# Designing a minibinder against the IrrE N-terminal-like domain-containing protein

The target is the IrrE N-terminal-like domain-containing protein from Alphaproteobacteria.

Target sequence: MIDQATDAFEAPQPTNLLKTSVFNIAENIANQLNYQLDGDVKSVIEHIGGKVLVKDFWAERGKEDGSLIVRSQNDFLVYIPSDTSPLRDTFTMAHELGHYVLHYLWPLQVQKRVPFKLKATRYGSDRAEWEANWFASAFLMPEAEFKKTAIRVKSIGQLASEFGVSSQAASIRAKALDINVGD

Starting design, the first baseline: MKKSYEKLYEEMLKERISKFLKNFKKFYKKHGDKFKKNGEDREIFSKMLLKFIELFFFYVYFEEKKER

Predicted complex (target, then binder):
């Protein structure tokens, strides 16, 4: 019996999916939703029942301390810090979307878990955080478009700029896809 | 025998996913801007999205079984 578990928030549990499987999931969602919704991750979140909120230092006292709160399917909140750049905010939103998809929807739909509530913070399971980062990377930099652009540009910096991500994020994605830029 | 059965199931899932995506793209092109702001149409969009995710999750699940 798990009636009491439905009122408590759980931390993300890793899917243990292969990195390439996480990439595949993220890219397919991005290709269908980003293309249809003009490539704005905030718009994607809002269309599937999420809300993006900025953490207000005074408003967050004693209430909620997670970066993602999922109350039910199609009812979730993504919190972004008030002191970050737009590039950082974009990656944060994609990361939290990754938690919703991989650590909420996957357990419900594949593992047939009874409905639960999820609270994701950046201090959870190492593996669950890797999976969310893999999701975010592939969601923002889908392989086909990333490879096309990588052929055309001369540097990691130019590649990163084309996708609206940091040079570090683009470099990690390039390494994951075995791509050389400017060589 | 097992290889043949798994191959047929995989092809079935790919076909269902492809058919769903074609219908989803048609639906979105006709109603996209409207259901961004309309609660009832947004509910239809959310249900279609959840179905897509479910089908794709099972495709990935079976692909991972084959690799292991």
């Amino acid at each position: 019996m798990i009636d009491q578990a439905t009122d408590a928030f759980e931390a993300p549990q890793p899917t243990n999916l292969l990195k390439t499987s996480v990439f595949n999931i993220a890219e397919n969602i991005a290709n269908q939703l980003n293309y249809q919704l003009d490539g704005d991750v905030k718009s994607v979140i809002e269309h599937i029942g999420g809300k993006v909120l900025v953490k207000d230092f005074w408003a967050e006292r004693g209430k909620e301390d997670g970066s993602l709160i999922v109350r039910s399917q199609n009812d979730f909140l993504v919190y972004i810090p008030s002191d970050t750049s737009p590039l950082r905010d974009t990656f944060t939103m994609a990361h939290e979307l990754g938690h919703y998809v991989l650590h909420y929807l996957w357990p419900l739909q594949v593992q047939k878990r009874v409905p639960f509530k999820l609270k994701a913070t950046r201090y959870g399971s190492d593996r669950a955080e890797w999976e969310a980062n893999w999701f975010a990377s592939a969601f923002l930099m889908p392989e086909a478009e990333f490879k096309k652009t990588a052929i055309r540009v001369k540097s990691i910096g130019q590649l990163a700029s084309e996708f609206g991500v940091s040079s570090q994020a683009a470099s990690i994605r390039a390494k994951a896809l075995d791509i050389n830029v400017g060589d | 025998m097992k290889k043949s059965y798994e191959k047929l199931y995989e092809e079935m899932l790919k076909e269902r996913i492809s058919k769903f995506l074609k219908n989803f793209k048609k639906f979105y092109k006709k109603h996209g801007d409207k259901f961004k702001k309309n609660g009832e149409d947004r509910e239809i969009f959310s249900k279609m999205l959840l179905k897509f995710i479910e089908l794709f999750f099972f495709y990935v699940y079976f692909e991972e079984k084959k690799e292991r």

All structures and binding effects described here are computed predictions; nothing was measured.

## 1. R42K and E64K

Q: Both mutations fall on the binder's helix 2. Arg42 only grazes the target's Glu46 and His47. Glu64 rests on the target's Leu17, Leu18 and Ser21, with hydrogen bonds to Ser21 and to the backbone of Leu18. What happens when both become lysine?

A: Predicted affinity decreases sharply, and the baseline stays as it was. The model no longer finds a dependable placement for the binder, so there are no new contacts to read. R42K keeps its positive charge while E64K reverses a negative one, which makes position 64 the likelier source of trouble, though the pair was not separated.

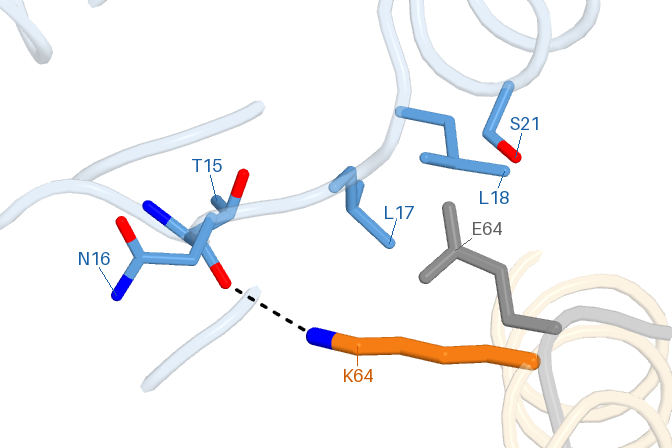
Close-up of E64K, with the old side chain in gray, the new one in orange and the target's Thr15, Asn16, Leu17, Leu18 and Ser21 in blue. Only one of the repeated predictions is pictured each time, with dashes for its possible hydrogen bonds; the description keeps to bonds found in a majority of the models.

## 2. L50H

Q: Leu50, on helix 2, touches the target's Gln73 and Leu105. What does histidine do in its place?

A: The result is a predicted gain, and L50H joins the baseline. His50 keeps both contacts, adds Ile48 and Asn74, and forms a hydrogen bond with the target's Tyr100. Nearby, the binder's Phe24 now meets Leu33, Leu49 reaches His47, and Ser46 hydrogen-bonds to the backbone of Ile48. The likely reason is that histidine's ring can both lie against nonpolar neighbors and hydrogen-bond, whereas leucine can do only the first.

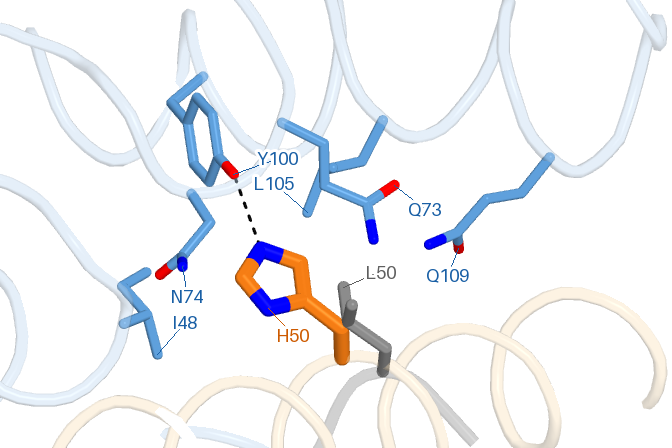
Close-up of L50H with the target's Ile48, Gln73, Asn74, Tyr100, Leu105 and Gln109.

## 3. K25Y and H50M

Q: Lys25, on helix 1, makes slight contact with the target's Gln32 and Gln36. His50 touches Ile48, Gln73, Asn74 and Leu105 and hydrogen-bonds to Tyr100. How does the mutant with Tyr25 and Met50 compare?

A: Predicted affinity falls, so neither mutation is kept. Tyr25 sits more firmly on Gln32, but Met50 loses Asn74 and the hydrogen bond to Tyr100. Contacts from the binder's Leu21, Phe24 and Phe35 also disappear. Methionine's side chain is nonpolar and a poor substitute for histidine's hydrogen bonding, which probably contributes, although K25Y came along with it.

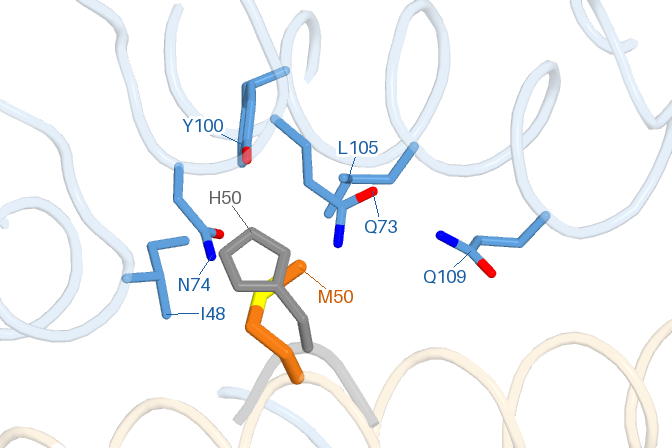
Close-up of H50M with the target's Ile48, Gln73, Asn74, Tyr100, Leu105 and Gln109.

## 4. L21F and Y61L

Q: Leu21, on helix 1, lies on the target's Gln32. Tyr61, toward the end of helix 2, lies on Trp106 and Val110. Does it matter if the first becomes phenylalanine and the second leucine?

A: Predicted affinity holds about level, and the baseline is unchanged. Phe21 still covers Gln32, while Leu61 only brushes Trp106 and Val110. The contacts alone do not explain why this thinner contact costs nothing visible; an offsetting benefit from L21F is possible but unproven.

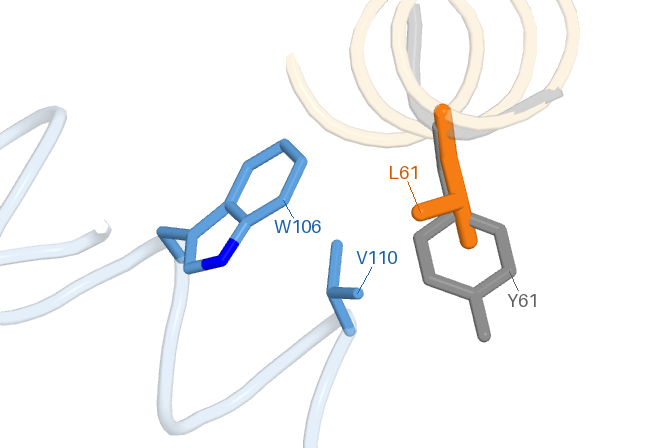
Close-up of Y61L with the target's Trp106 and Val110.

## 5. F57D

Q: Phe57, on helix 2, touches six target residues: Ile25, Val101, Leu105, Trp106, Gln109 and Val110. What follows from putting an aspartate there?

A: There is a large predicted loss, and Phe57 stays in the baseline. The model cannot place this mutant reliably against the target. With only one mutation, the effect belongs to F57D itself. Most of those six neighbors are nonpolar, and a negative charge is probably a poor match for them.

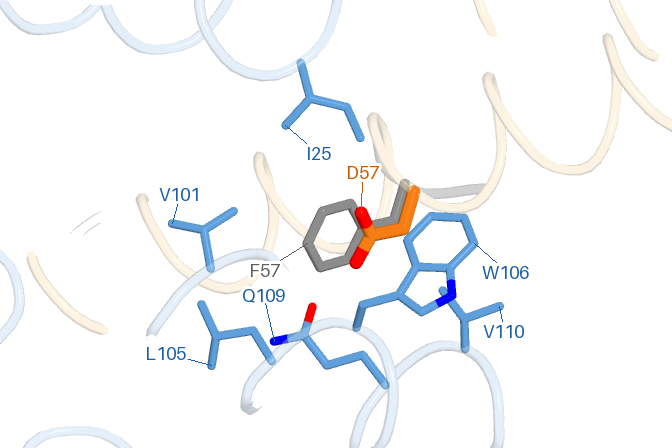
Close-up of F57D, laid onto the earlier design's pose, with the target's Ile25, Val101, Leu105, Trp106, Gln109 and Val110.

## 6. F56L and F57L

Q: Phe56 touches the target's Asn24, Ile25 and Asn28, and its neighbor Phe57 has the six contacts just described. How does the mutant with leucine at both positions fare?

A: Predicted affinity increases, and both leucines enter the baseline. Leu56 trades Asn24 for Ile29. Leu57 keeps Ile25, Leu105 and Trp106 but gives up three contacts. Meanwhile the binder's Phe58 settles on Gln109 and Val110, and Phe24 leaves Leu33. Leucine is nonpolar like phenylalanine but smaller, so it may free room for Phe58. Which leucine matters more is unknown.

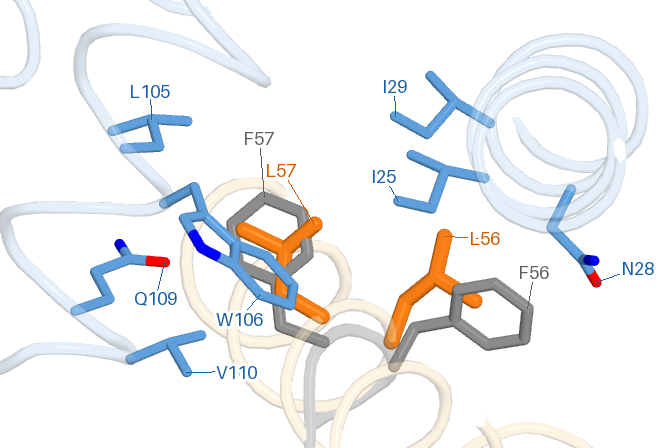
Close-up of F57L and F56L with the target's Ile25, Asn28, Ile29, Leu105, Trp106, Gln109 and Val110.

## 7. R42E, V60A and E64D

Q: Arg42 only grazes the target's Glu46. Val60 touches Ser21 and Ile25, and Glu64 holds Leu17, Leu18 and Ser21 with its two hydrogen bonds. What do glutamate, alanine and aspartate do at these helix 2 positions?

A: Predicted affinity barely moves, and the baseline carries on without them. Glu42 has no steady contact with the target, Ala60 keeps only Ile25, and Phe52 loses Ile29. Asp64 retains every contact and both hydrogen bonds of Glu64. Aspartate has the same charge on a shorter side chain, which probably explains why position 64 looks undisturbed.

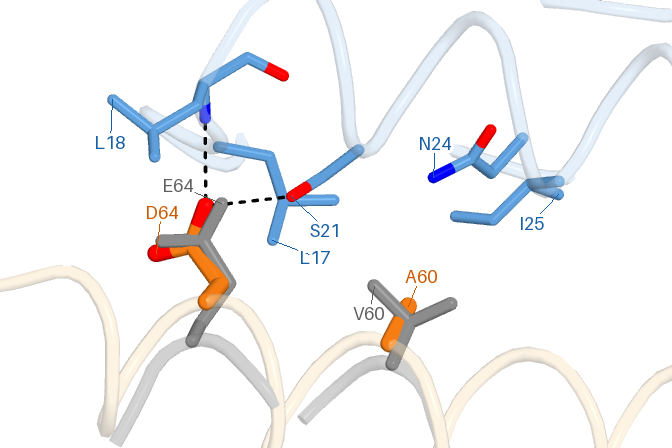
Close-up of E64D and V60A with the target's Leu17, Leu18, Ser21, Asn24 and Ile25.

## 8. K36E, L56I and L57A

Q: Lys36, on helix 1, touches the target's Leu37 and forms a salt bridge with its Asp38. Leu56 lies on Ile25, Asn28 and Ile29; Leu57 lies on Ile25, Leu105 and Trp106. What becomes of the mutant with Glu36, Ile56 and Ala57?

A: Predicted affinity drops steeply, and all three mutations are left behind. No trustworthy placement remains, so the new side chains cannot be assigned contacts. K36E would set a negative charge near the negative Asp38, a plausible contributor, but the trial cannot separate it from the changes at 56 and 57.

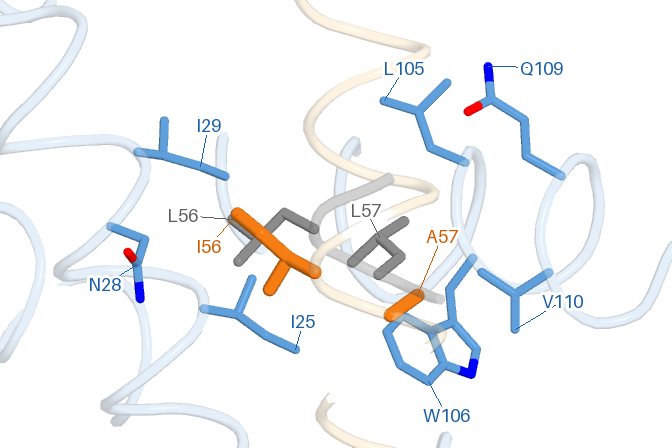
Close-up of L57A and L56I with the target's Ile25, Asn28, Ile29, Leu105, Trp106, Gln109 and Val110.

## 9. Y28F, F52K and E64N

Q: Tyr28, on helix 1, touches the target's Gln36. On helix 2, Phe52 touches Ile29 and Gln32, and Glu64 has its usual contacts with Leu17, Leu18 and Ser21. How does the mutant with Phe28, Lys52 and Asn64 compare with the baseline?

A: It shows a predicted loss, and the baseline stands. Phe28 still meets Gln36. Lys52 gives up Ile29 but hydrogen-bonds to Gln32. Asn64 keeps only a hydrogen bond to Ser21, and Leu56 loses Ile25. Asparagine lacks glutamate's charge, which may be why the hold around Leu18 weakens, though the other mutations could share the blame.

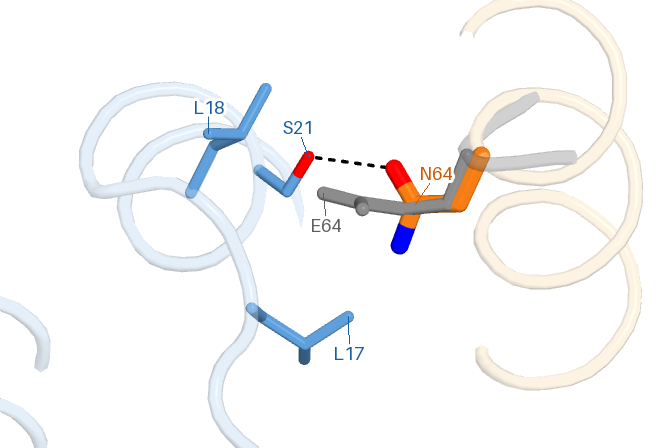
Close-up of E64N with the target's Leu17, Leu18 and Ser21.

## 10. S46K, Y61A and E64D

Q: Ser46, near the start of helix 2, touches the target's Ile48 and hydrogen-bonds to Asn74. Tyr61 lies on Trp106 and Val110, and Glu64 grips Leu17, Leu18 and Ser21. What is the effect of lysine, alanine and aspartate here?

A: The prediction is essentially flat, and the baseline does not change. Lys46 exchanges the Asn74 hydrogen bond for contact with Gly49. Ala61 keeps Trp106 but loses Val110, as expected of a much smaller side chain. Asp64 again preserves the contacts of Glu64, and the binder's Glu67 picks up Leu18. Small losses and gains may be cancelling out.

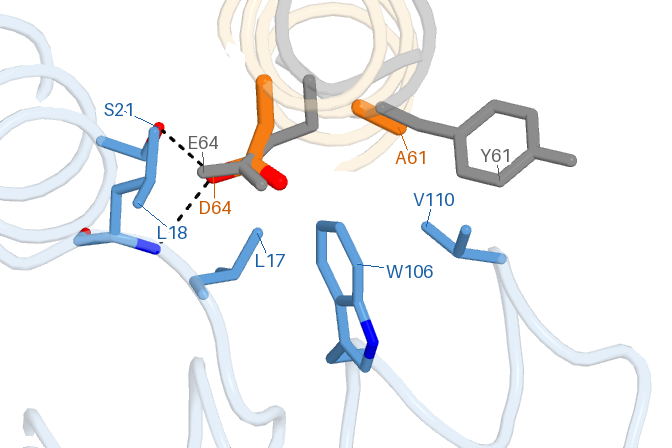
Close-up of E64D and Y61A with the target's Leu17, Leu18, Ser21, Trp106 and Val110.

## 11. S46T, L57F and V60L

Q: Ser46 has its contact with Ile48 and its hydrogen bond to Asn74. Leu57 touches Ile25, Leu105 and Trp106, and Val60 touches Ser21 and Ile25. What if they become threonine, phenylalanine and leucine?

A: Predicted affinity falls, and none of the three is adopted. Phe57 recovers contact with Val101, Gln109 and Val110, yet Phe58 loses both Gln109 and Val110, and Leu56 loses Ile25. Thr46 now hydrogen-bonds to the backbone of His47, and Leu60 swaps Ser21 for Asn24. The larger Phe57 is probably crowding its neighbors, but S46T and V60L changed too.

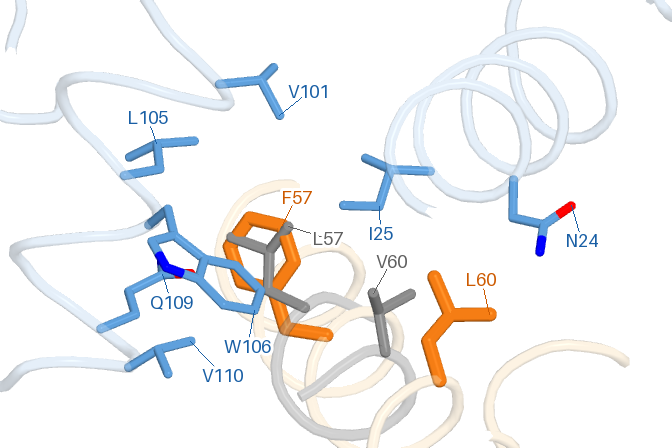
Close-up of L57F and V60L with the target's Asn24, Ile25, Val101, Leu105, Trp106, Gln109 and Val110.

## 12. F45N and S46K

Q: Phe45 lies on the target's His47, while Ser46 touches Ile48 and hydrogen-bonds to Asn74. What does the mutant with Asn45 and Lys46 do?

A: There is a predicted gain, and both mutations move into the baseline. Asn45 has only slight contact with His47, and Lys46 covers Ile48 and Gly49. Phe52 loses Ile29, but His50 gains a hydrogen bond to Asn74. With Ser46 gone, Asn74 may be freer to pair with the histidine. The contacts do not show how the credit divides between the two mutations.

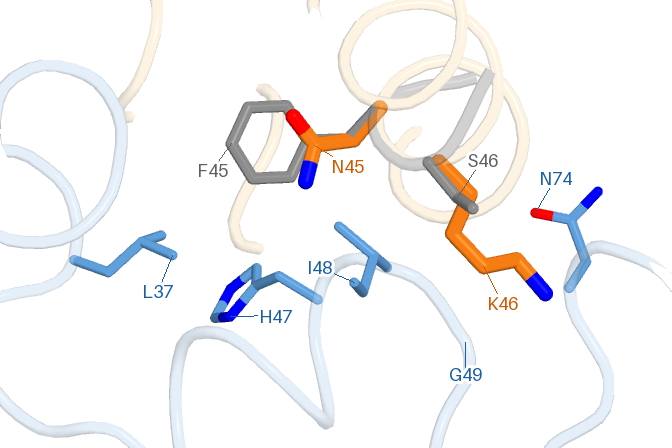
Close-up of S46K and F45N with the target's Leu37, His47, Ile48, Gly49 and Asn74.

## 13. K29R, E54L and E64A

Q: Lys29, on helix 1, has no steady contact with the target. On helix 2, Glu54 touches Gln109, and Glu64 has its contacts with Leu17, Leu18 and Ser21. Can arginine, leucine and alanine stand in for them?

A: Predicted affinity decreases by a large margin, and the baseline remains. The model again fails to commit to a placement. Alanine has neither the charge nor the hydrogen-bonding group of Glu64, so losing that anchor is a reasonable suspect. E54L also removes a charge, however, and the trial does not tell them apart.

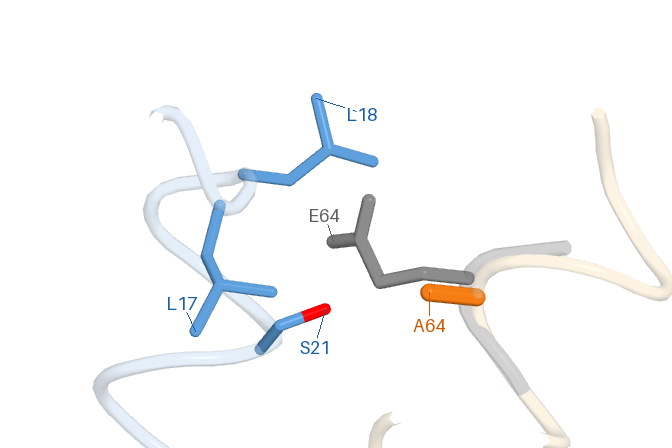
Close-up of E64A with the target's Leu17, Leu18 and Ser21.

## 14. K36R, F58L and V60Y

Q: Lys36 now only grazes the target's His47. Phe58 touches Gln109 and Val110, and Val60 touches Ile25. What do arginine, leucine and tyrosine bring?

A: Predicted affinity rises, and the baseline takes in all three. Arg36 rests on Leu37 and His47. Leu58 keeps Val110 but not Gln109, and Leu57 gains Val101. Tyr60 spans Ser21, Asn24 and Ile25. Its larger, aromatic side chain probably covers more of the target than valine can, although the gain belongs to the three mutations together.

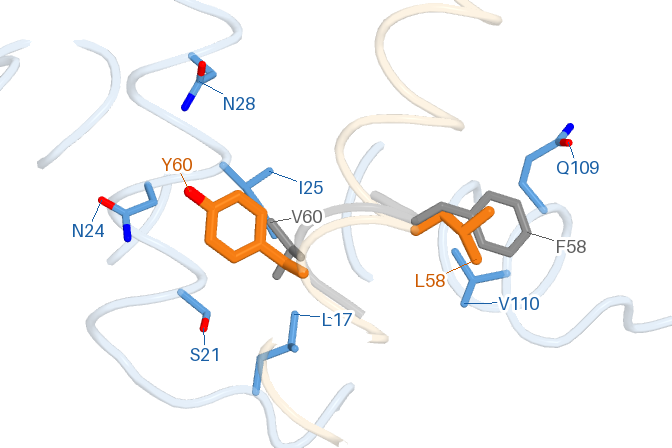
Close-up of V60Y and F58L with the target's Leu17, Ser21, Asn24, Ile25, Asn28, Gln109 and Val110.

## 15. L58Q and E64D

Q: Leu58 lies on the target's Val110. Glu64 touches Leu17 and Leu18 and hydrogen-bonds to Ser21 and to the backbone of Leu18. How does the mutant with Gln58 and Asp64 do?

A: The outcome is a predicted loss, and the baseline is kept. Gln58 makes only faint contact with Gln109, Val110 and Lys112. Asp64 keeps both hydrogen bonds and also touches Ser21. Suspicion therefore falls on L58Q, since a polar side chain is a weaker partner for nonpolar Val110.

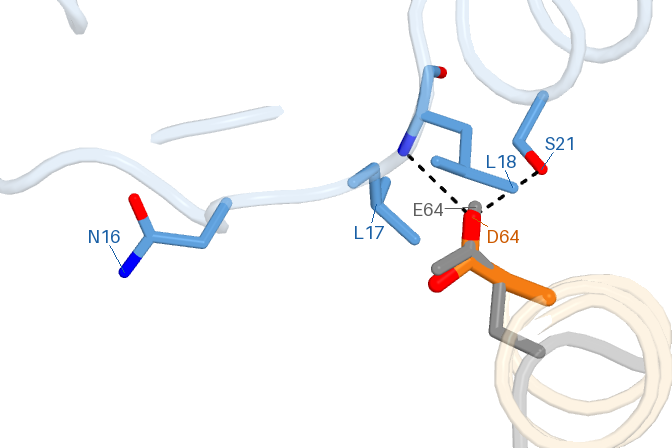
Close-up of E64D with the target's Asn16, Leu17, Leu18 and Ser21.

## 16. F35L and L58Q

Q: Phe35, on helix 1, has no steady contact with the target, and Leu58 lies on Val110. What happens when glutamine at 58 is paired with leucine at 35?

A: Predicted affinity declines, and neither mutation is retained. Gln58 once more only skims Gln109, Val110 and Lys112. Leu35 stays clear of the target. Leu21 gains Gln32 and Ile53 gains Leu105, while Phe24, Lys25 and Tyr28 all leave Gln32. The poor match between glutamine and Val110 is again a fair inference, but F35L may contribute.

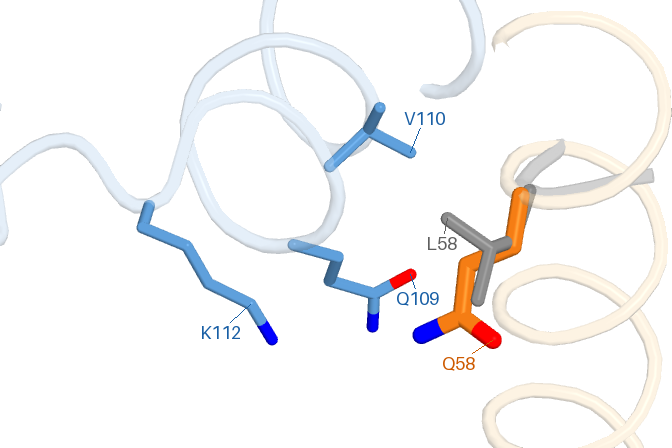
Close-up of L58Q with the target's Gln109, Val110 and Lys112.

## 17. F20T, F35L and Y60V

Q: Phe20 and Phe35, both on helix 1, lack steady contact with the target. Tyr60 touches Ser21, Asn24 and Ile25. What comes of threonine, leucine and valine at these positions?

A: A large predicted loss follows, and the baseline holds. Val60 keeps Ser21 and Ile25 but, being smaller, no longer reaches Asn24. Phe24, Lys25 and Tyr28 leave Gln32. Arg16 moves onto the target's Lys112, a residue of like charge, and hydrogen-bonds to the backbone of Gln109. These shifts do not fully account for so large a drop.

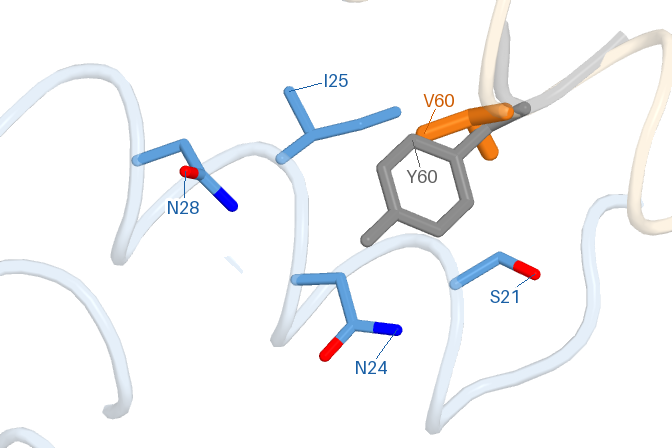
Close-up of Y60V with the target's Ser21, Asn24, Ile25 and Asn28.

## 18. L49P, L57I and E64Y

Q: Leu49 touches the target's Leu33, His47 and Ile48. Leu57 touches Ile25, Val101, Leu105 and Trp106, and Glu64 has its contacts with Leu17, Leu18 and Ser21. How does the mutant with Pro49, Ile57 and Tyr64 turn out?

A: Predicted affinity plunges, and the baseline is untouched. No reliable placement survives. Proline tends to disrupt helices, and position 49 lies within helix 2, so L49P is a likely culprit; the other two mutations remain possible ones.

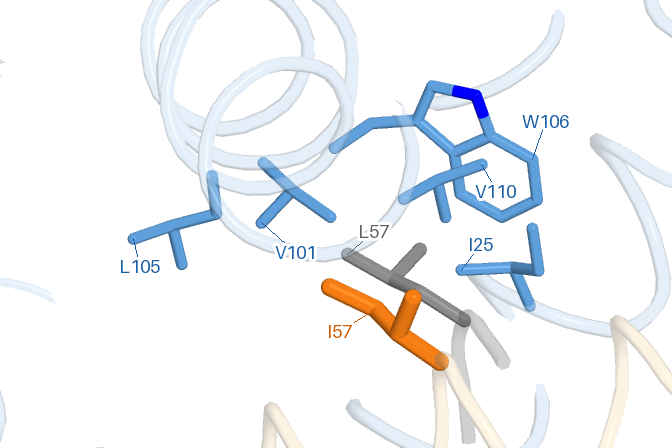
Close-up of L57I with the target's Ile25, Val101, Leu105, Trp106 and Val110.

## The final design

The best design overall is the mutant from trial 14. It carries K36R, F45N, S46K, L50H, F56L, F57L, F58L and V60Y, and shows a large predicted gain over the starting design.

Final design: MKKSYEKLYEEMLKERISKFLKNFKKFYKKHGDKFRKNGEDREINKKMLHKFIELLLLYYYFEEKKER

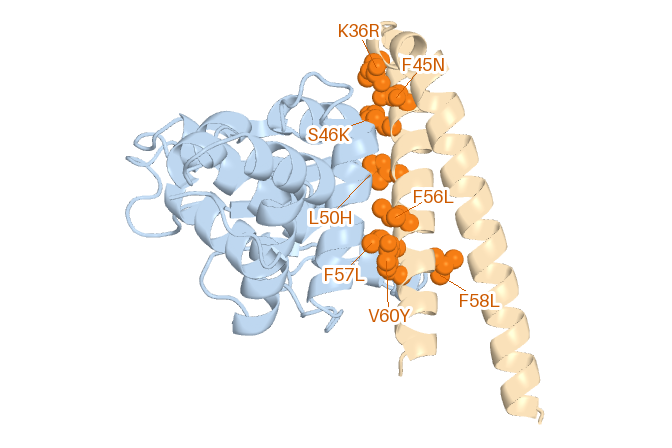
The whole final complex, with the target in pale blue, the binder in pale orange and the side chains that differ from the start as orange spheres.

## What this target wants from a binder

Q: Which positions carry the interface, and what does each need?

A: The predictions favor a helix 2 with a nonpolar center. Position 57 faces Ile25, Leu105 and Trp106 and does best with leucine; aspartate alone is very costly there, and mutants with phenylalanine, alanine or isoleucine also fare worse, though always in company. Leucine at 56 and 58 belongs to the best design, and both mutants with glutamine at 58 lose ground. Leu49, set against Leu33, His47 and Ile48, is best left alone, and proline is best avoided there.

Around this center, polar groups matter. Histidine at 50 has the clearest support, because L50H was tried alone; it meets Tyr100 and Asn74 while still touching Leu105. At 64, an acidic side chain suits Ser21 and the backbone of Leu18. Aspartate appears tolerable, while mutants with lysine, asparagine, alanine or tyrosine all do worse, each alongside other mutations. Tyrosine at 60 looks favorable against Ser21, Asn24 and Ile25, and a positive charge at 36 looks safer than a negative one.

Q: Where is there freedom, and where is there doubt?

A: Position 61 seems forgiving, since mutants with leucine or alanine there hold level. Asn45 and Lys46 arrived together, so their separate worth is unknown. Phe20 and Phe35 do not steadily touch the target, yet mutants that change them do worse, so caution is sensible even away from the interface.